Engineer: The target is deoxycytidine triphosphate deaminase from Haloquadratum: MTSLIEAVDGIVHEPTQTRDDDGVDLTVTEIYTIEHRGQIDFGGGELEPADVAPHSKEFHHEDDTYRWWHLNEGLYLIEYNESLSTSAYLQPHVEVLERGASHPSLQVKSLPMVPLRVSAAGIAIKENARVSVIRPV

The starting nanobody, numbered sequentially like the target, is: QVQLQESGGGLVQAGGSLRLSCAASGTNFRVNSMGWYRQAPGKEREFVATIDKHGTTDYADSVKGRFTISRDNAKNTVYLQMNSLKPEDTAVYYCAVSIGALPDDRYWGQGTQVTVSS

Folding the sequences together gives this model.
Amino acid sequence: MTSLIEAVDGIVHEPTQTRDDDGVDLTVTEIYTIEHRGQIDFGGGELEPADVAPHSKEFHHEDDTYRWWHLNEGLYLIEYNESLSTSAYLQPHVEVLERGASHPSLQVKSLPMVPLRVSAAGIAIKENARVSVIRPV
Amino acid sequence: QVQLQESGGGLVQAGGSLRLSCAASGTNFRVNSMGWYRQAPGKEREFVATIDKHGTTDYADSVKGRFTISRDNAKNTVYLQMNSLKPEDTAVYYCAVSIGALPDDRYWGQGTQVTVSS
């Protein structure tokens, strides 16, 4: 039996990201705005991704070593530091939910970019923040 | 577990140069901010330089223009090029990585001695 974390590449810090409920916390490397629509069809021959651009990020304090995304109300795409080589359930981290943002929960075989919806109050997210959880199927 | 190993220290004459290296393991190097700090005898550890995952650098005023931090993600290594060395640069130099949001989440190497003779 292999723990889920052994099927995850790109872990930033294993003790911090290993959960006591057999899940693994996932960290954000980039947040994108969607600039131009993509398209989707029945057969896949006319699939086109949306055009995306990195959202700006800034230090909160002069002596910080990591920047923050300051997100206003809207929809964004998040990209993880990690990659996954097995099936898992993907869900938002509770700390994200409690701060007024969310993304879909779904079963995945590899980590997609997921849409992050941000409420009217906005949210600040730090580089490498733990924003999602994966759990064994 | 995060491990940092410094090398490249030694004895050098004032005005000389040294290049320090720090090899990192146990963490995803390319997405972490890396730094150099130093501690002279009887003094508190002080900031020298940082480099973030995007290559953006910052330096203590005392070393600006003389020291250059760089990183090589393929080798999981951060460097400190020290030029125009002065006796006041004498210290143990420590490599550090920050994993969390707080200063207490920094991991340190064992240090390498730099001694600058007049």
């Amino acid at each position: 039996m292999t723990s889920l974390i052994e099927a995850v590449d790109g872990i930033v810090h294993e003790p911090t990201q290993t959960r006591d409920d057999d899940g693994v916390d996932l960290t954000v490397t980039e947040i994108y705005t969607i600039e131009h629509r993509g398209q989707i069809d029945f057969g896949g021959g006319e699939l086109e991704p949306a055009d995306v651009a990195p959202h700006s990020k800034e230090f909160h304090h002069e002596d910080d070593t990591y920047r923050w995304w300051h997100l206003n109300e809207g929809l964004y795409l998040i990209e993880y530091n990690e990659s996954l080589s097995t099936s898992a359930y993907l869900q938002p981290h509770v700390e994200v939910l409690e701060r007024g943002a969310s993304h879909p929960s779904l079963q995945v075989k590899s980590l997609p970019m997921v849409p992050l919806r941000v409420s009217a109050a906005g949210i600040a997210i730090k580089e490498n923040a733990r924003v999602s959880v994966i759990r064994p199927v | 577990q995060v491990q940092l190993q410094e090398s490249g220290g030694g004895l050098v004459q004032a005005g000389g140069s040294l290049r320090l290296s720090c090899a990192a393991s146990g963490t995803n190097f390319r997405v972490n901010s890396m730094g150099w700090y130093r501690q002279a005898p009887g003094k508190e550890r002080e900031f020298v330089a940082t480099i973030d995952k995007h290559g953006t650098t910052d330096y203590a005023d005392s070393v600006k223009g003389r020291f250059t931090i760089s990183r090589d993600n393929a080798k999981n290594t951060v460097y400190l090029q020290m030029n125009s060395l002065k006796p006041e640069d004498t210290a143990v130099y420590y490599c550090a990585v920050s994993i969390g949001a707080l200063p207490d989440d920094r991991y340190w190497g064992q240090g390498t001695q730099v001694t600058v003779s007049s």

Analyst: All structures and binding outcomes here are computational predictions, and none has been measured.

Engineer: Mutating the binder's Thr27 to Phe and Val31 to Asn, in CDR1, would impair recognition. True?

Analyst: True, predicted recognition falls sharply. Thr27 hydrogen-bonds to the backbone of target Val12, and Val31 rests against target Asn81. Phe cannot make that bond and Asn is more polar than Val, but no reliable pose emerges to show which matters.

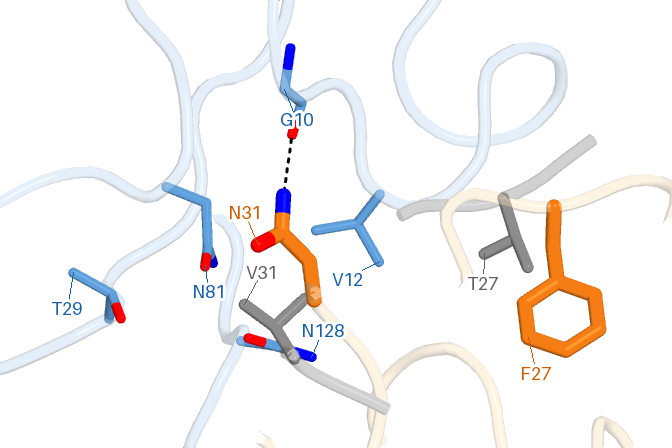
Thr27 to Phe and Val31 to Asn near target Val12 and Asn81, with old side chains gray, new ones orange and target residues blue. The close-ups each come from a single predicted structure, whose polar contacts are dashed; the text goes by what most predictions agree on, which may be fewer bonds.

Engineer: Categorise Asn28 to Asp with Ser33 to Thr, both in CDR1.

Analyst: Strongly affinity-reducing, by prediction. Asn28 hydrogen-bonds to target Gly10's backbone, while Ser33 nestles against target Thr65 and Tyr66, bonding to both. The variant's placement is uncertain, but Asp lacks Asn's hydrogen donor, and Thr's methyl may crowd the site.

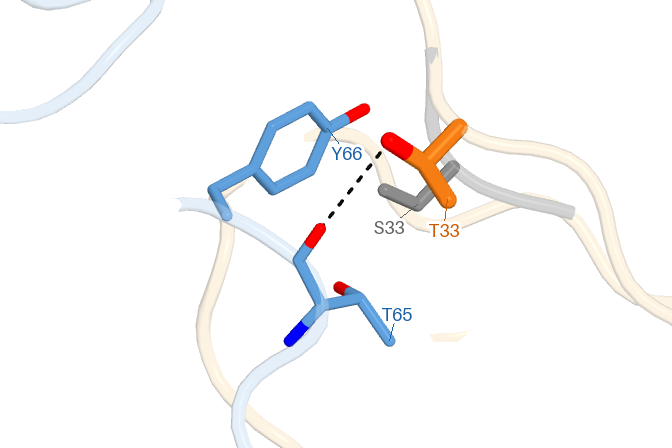
Ser33 to Thr beside target Thr65 and Tyr66.

Engineer: Predict the consequence of Asn32 to Phe in CDR1 with Ala101 to Gln in CDR3.

Analyst: Probably much weaker engagement. Asn32 hydrogen-bonds to target Tyr66, and Ala101 has no consistent partner. Both grow, so crowding is possible, though there is no dependable pose to check.

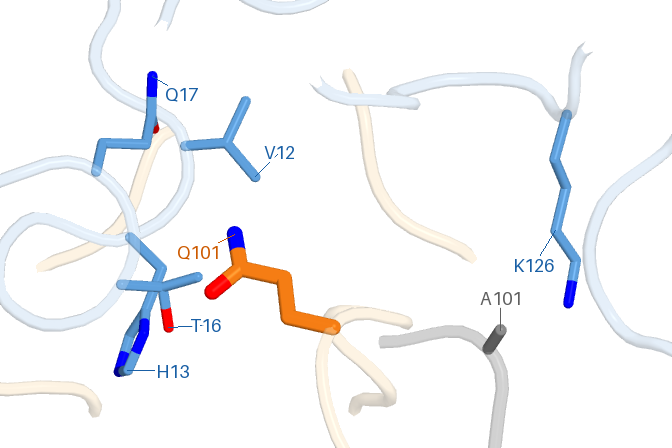
Ala101 to Gln, overlaid on the earlier pose, near target His13 and Lys126.

Engineer: Val31 to Tyr with Ser98 to Thr, in CDR3, would impair recognition. True?

Analyst: True, and severely in the model, which cannot place this variant with confidence. Val31 and Ser98 make backbone hydrogen bonds to target Asn128 and Tyr66 respectively, and larger side chains might displace them.

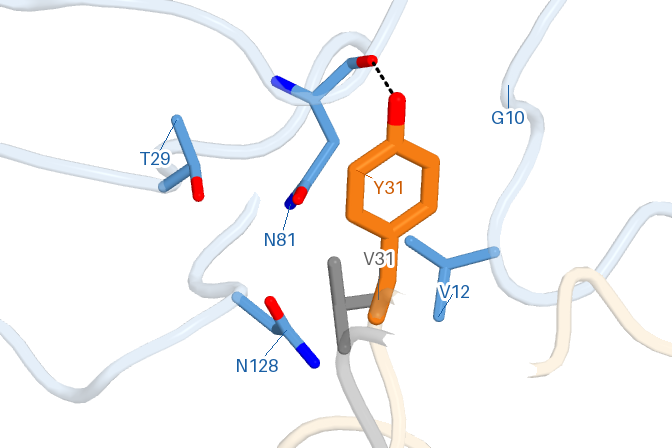
Val31 to Tyr near target Val12, Asn81 and Asn128.

Engineer: Categorise Ser33 to Glu with Tyr107 to Arg, in CDR3.

Analyst: Predicted to be heavily affinity-reducing, with no settled pose. Glu puts length and charge where Ser33 fits against target Thr65 and Tyr66, and Arg replaces Tyr107, a hydrogen-bond partner of target His13. Either could be responsible.

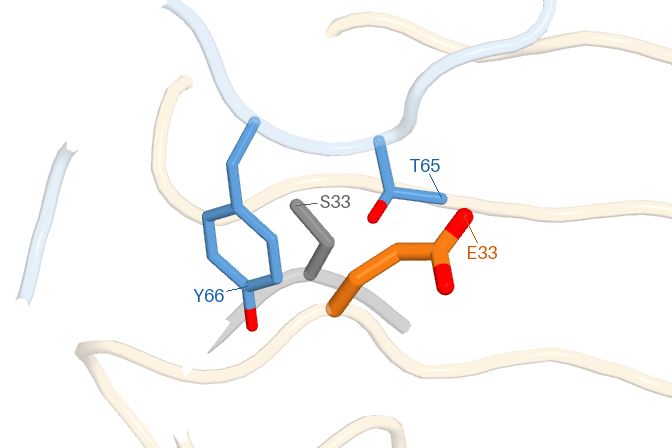
Ser33 to Glu beside target Thr65 and Tyr66.

Engineer: What do Ser33 to Ile and Ser98 to Gly do to engagement?

Analyst: They probably weaken it greatly, and the pose is unresolved. Ile lacks the hydroxyl that bonds to target Thr65, while Gly may loosen the backbone meeting target Tyr66. Position 33 seems to need a small residue, though every replacement comes with a second mutation.

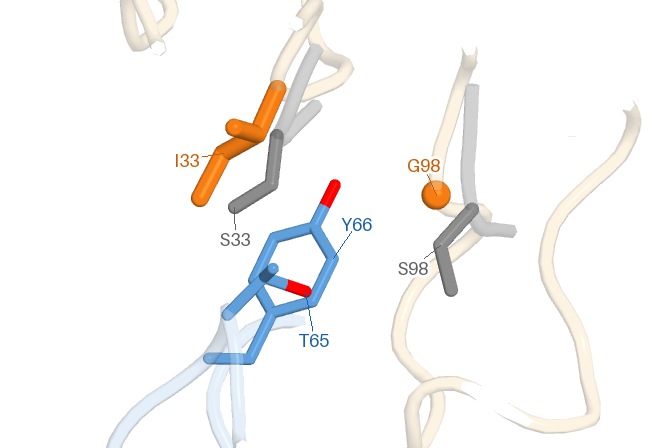
Ser33 to Ile and Ser98 to Gly near target Thr65 and Tyr66.

Engineer: Thr50 to Val and Thr56 to Ile, in CDR2, would impair recognition. True?

Analyst: True, recognition is predicted to drop. Both remove hydroxyls. Thr50 has no regular contact, but Thr56 hydrogen-bonds to target Arg67, a plausible loss that the uncertain pose cannot confirm. The starting sequence remains the working design.

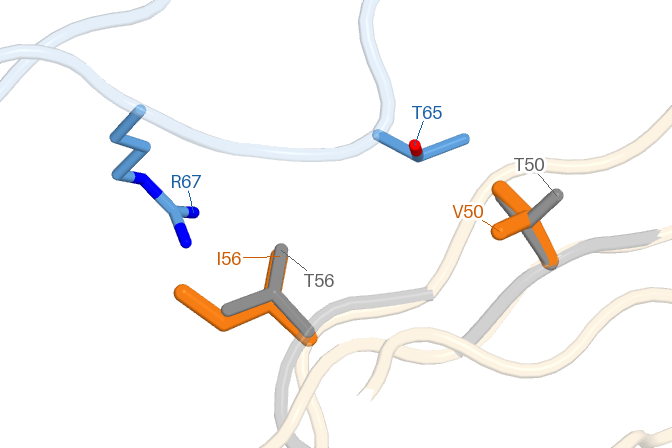
Thr50 to Val and Thr56 to Ile, overlaid on the earlier pose, near target Thr65 and Arg67.

Engineer: Categorise Thr27 to Tyr with Lys53 to Arg, in CDR2.

Analyst: Strongly affinity-enhancing in the prediction, so both enter the working design. Lys53 bonds to target Thr29 and forms a salt bridge with target Glu127. Arg gives up that bridge, but its broad, donor-rich tip bonds to target Thr29 and Asn81. Tyr27 loses Thr's bond and only grazes the target, yet binder Asn28 gains a backbone bond to target Val12, and binder Val31 and Asn32 gain packing. Better seating of CDR1 may contribute.

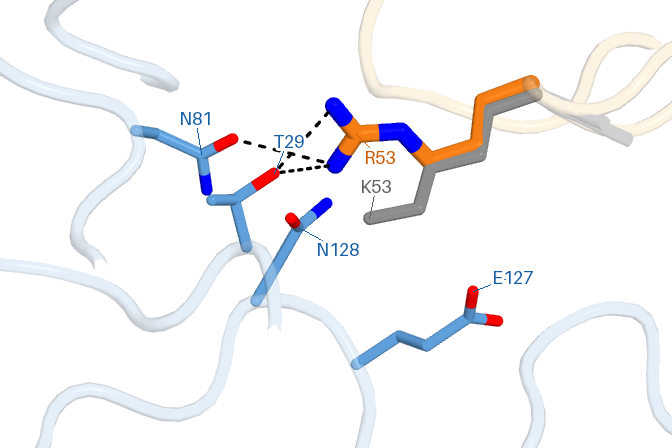
Lys53 to Arg near target Thr29, Asn81 and Glu127.

Engineer: Predict the consequence of Asn28 to Met with Tyr107 to Asp.

Analyst: Probably far weaker engagement. Met lies against target Gly10 and Asn81, but Asn28's bonds to the target's Gly10 and Val12 backbone disappear. Binder Arg53 also trades target Asn81 for Glu127. Position 107 just brushes target His13 either way, so I suspect Met more.

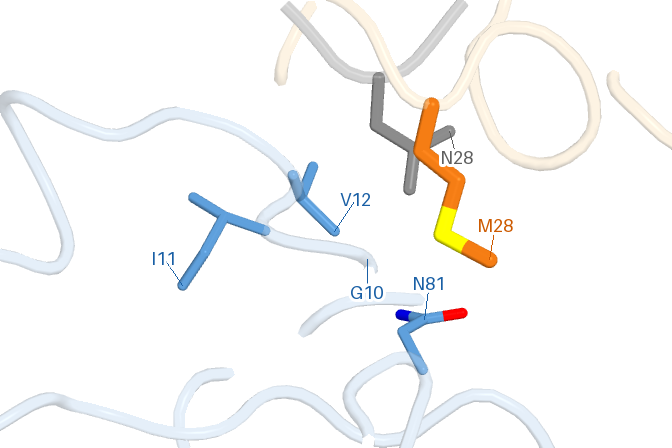
Asn28 to Met near target Gly10, Val12 and Asn81.

Engineer: Asn32 to Phe with Tyr107 to Glu would impair recognition. True?

Analyst: True, the predicted loss is large and no trustworthy pose remains. Asn32 now both bonds to and leans on target Tyr66, while Tyr107 is peripheral. Phe32 features in two losing pairs, suggesting too little room for a ring.

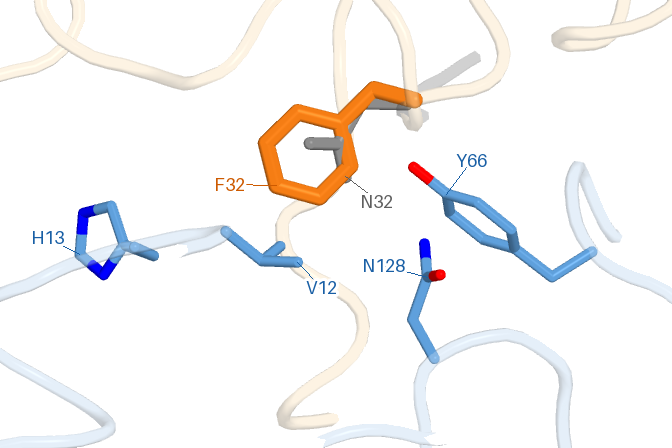
Asn32 to Phe near target Val12 and Tyr66.

Engineer: Categorise Asn28 to Arg with Arg53 to Tyr.

Analyst: Markedly affinity-reducing, as modelled. This replaces both the amide bonding to target Gly10 and the guanidinium spanning target Thr29 and Asn81. The variant has no clear placement, so the blame cannot be divided.

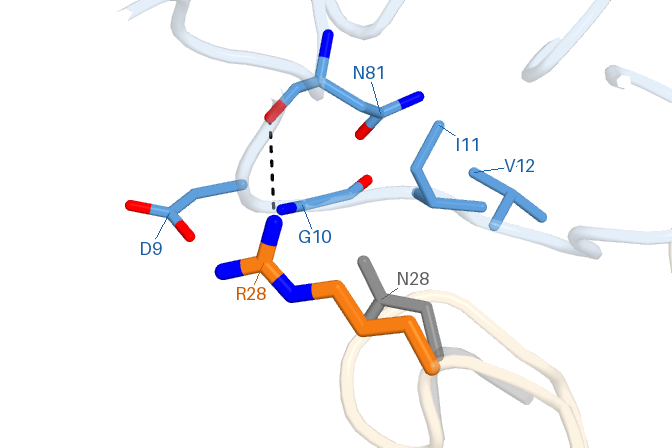
Asn28 to Arg near target Gly10, Ile11 and Val12.

Engineer: Predict the consequence of His54 to Tyr with Asp58 to Lys, around CDR2.

Analyst: Probably stronger engagement, and both join the working design. Tyr54 keeps His54's packing on target Lys57, though not its hydrogen bonds to target Lys57 and Glu127. Asp58 has no lasting contact, whereas Lys reaches target Phe59 and bonds to the backbone of target Glu62 and Asp64. A long, positive side chain plausibly suits that acidic loop. Binder Thr56 also regains target Arg67.

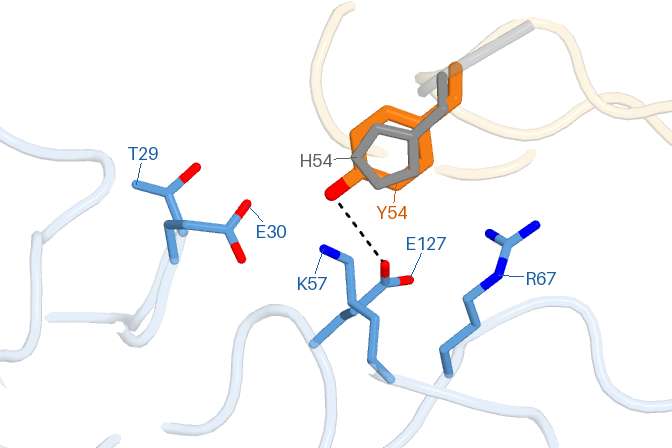
His54 to Tyr near target Lys57, Arg67 and Glu127.

Engineer: Gly26 to Asn, in CDR1, with Arg53 to Gln would impair recognition. True?

Analyst: True, predicted recognition suffers badly, and the pose is uncertain. Gln may be too short to span target Thr29 and Asn81 as Arg does. Gly26 only skims target His13, but its flexibility could matter.

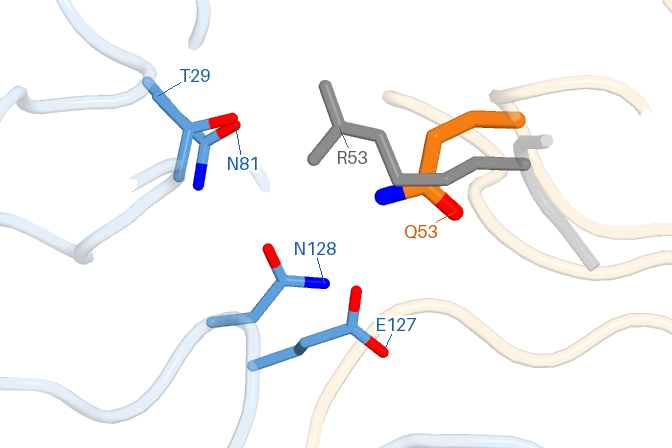
Arg53 to Gln near target Thr29 and Asn81.

Engineer: Categorise Asn32 to Val with Ala101 to Gly.

Analyst: Affinity-enhancing, by prediction, so the working design takes both. Val gives up Asn32's bond to target Tyr66, and Gly loses Ala101's packing on target Tyr66 and Lys126 and its backbone bond to the latter. However, the backbones of binder Ile99 and Gly100 now bond to target Tyr66 and Lys126 respectively, and binder Tyr54 bonds to target Lys57. The mutations may let CDR3 settle more favorably.

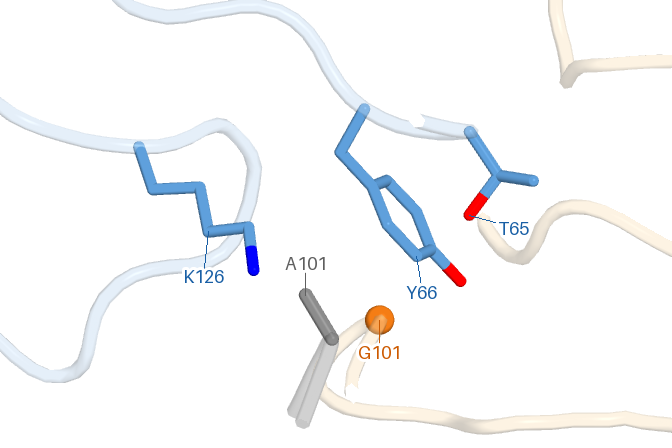
Ala101 to Gly near target Thr65, Tyr66 and Lys126.

Engineer: What follows for engagement from Arg53 to Lys with Tyr54 to Trp?

Analyst: It is probably weaker. Lys keeps target Thr29 but misses Asn81. Tyr54 by now bonds to target Lys57 and Glu127, while Trp retains the packing but only the Glu127 bond. Each mutation sheds a polar link, which may explain the decline.

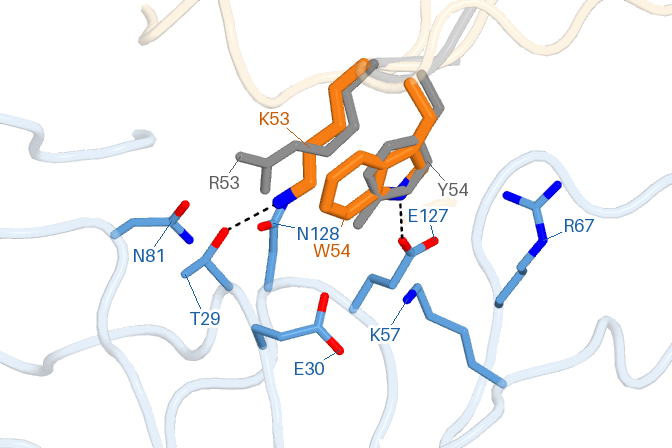
Arg53 to Lys and Tyr54 to Trp near target Thr29, Lys57, Asn81 and Glu127.

Engineer: Val31 to Leu with Tyr107 to Thr would impair recognition. True?

Analyst: Not true; predicted recognition stays about level, and the working design is unchanged. Leu packs against target Asn81 instead of Val12 and keeps the backbone bond to target Asn128. Thr107 loses only a glancing contact with target His13. Binder Asn28 switches from target Gly10 to Ile11, and binder Ser98 releases target Tyr66, apparently at little net cost.

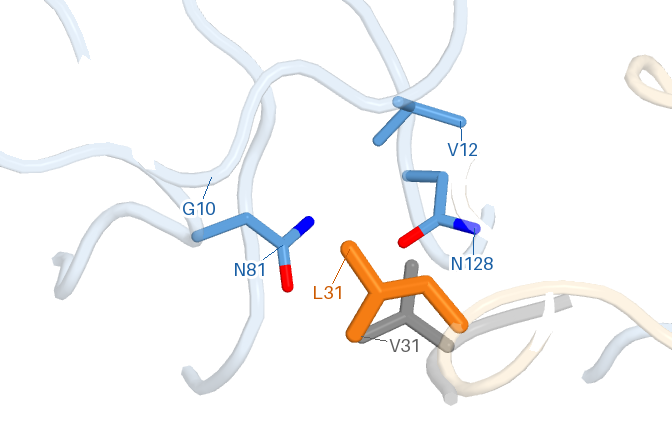
Val31 to Leu near target Val12, Asn81 and Asn128.

Engineer: Categorise Val32 to Asn with Tyr54 to Arg.

Analyst: Predicted to be sharply affinity-reducing. Asn32 recovers its bond to target Tyr66, and Arg54 forms a salt bridge with target Glu127, but Arg also sits close to the target's positive Lys57 and Arg67. Binder Thr56, Ile99 and Gly100 lose hydrogen bonds, although Gly101 gains one. Repulsion may outweigh the bridge.

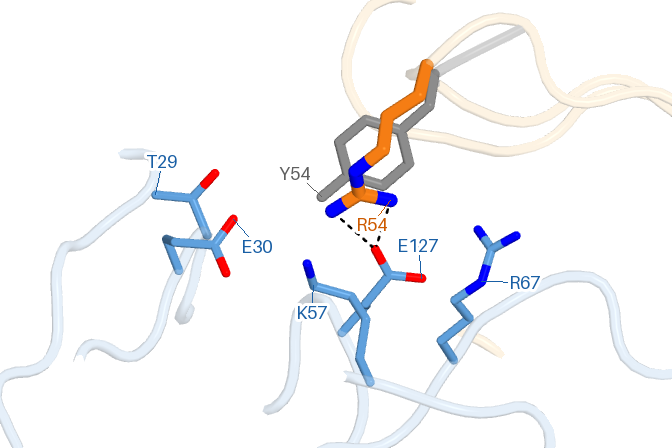
Tyr54 to Arg near target Lys57, Arg67 and Glu127.

Engineer: Which design is best overall?

Analyst: The one carrying Tyr27, Val32, Arg53, Tyr54, Lys58 and Gly101. Its predicted binding is far better than the start's, with a confidently modelled interface: QVQLQESGGGLVQAGGSLRLSCAASGYNFRVVSMGWYRQAPGKEREFVATIDRYGTTKYADSVKGRFTISRDNAKNTVYLQMNSLKPEDTAVYYCAVSIGGLPDDRYWGQGTQVTVSS

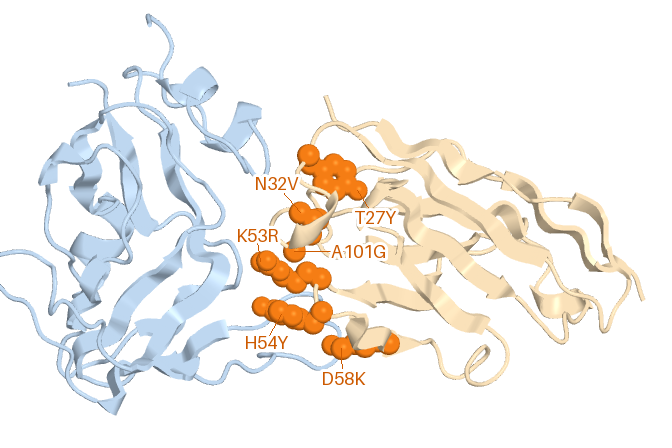
The final complex, with the target pale blue, the binder pale orange and side chains that differ from the start as orange spheres.

Engineer: What does this target want from a binder?

Analyst: The mutations come in pairs, so individual preferences are inferences. In CDR1, the predictions favor Asn28 along the target's Gly10 to Val12 backbone, modest aliphatic residues at 31 and 32, and small Ser33 against target Thr65 and Tyr66.

Around CDR2, they favor Arg53 bridging target Thr29 and Asn81, neutral Tyr54 between target Lys57 and Glu127, Asp52 and Thr56 holding target Arg67, and Lys58 reaching the acidic loop. In CDR3, they favor small Gly101, with the backbone of residues 98 to 100 bonding to target Tyr66 and Lys126.

They argue against replacing Asn28 or Arg53, rings at 31 or 32, anything larger than Ser at 33, positive charge at 54 and, less clearly, any charge at 107.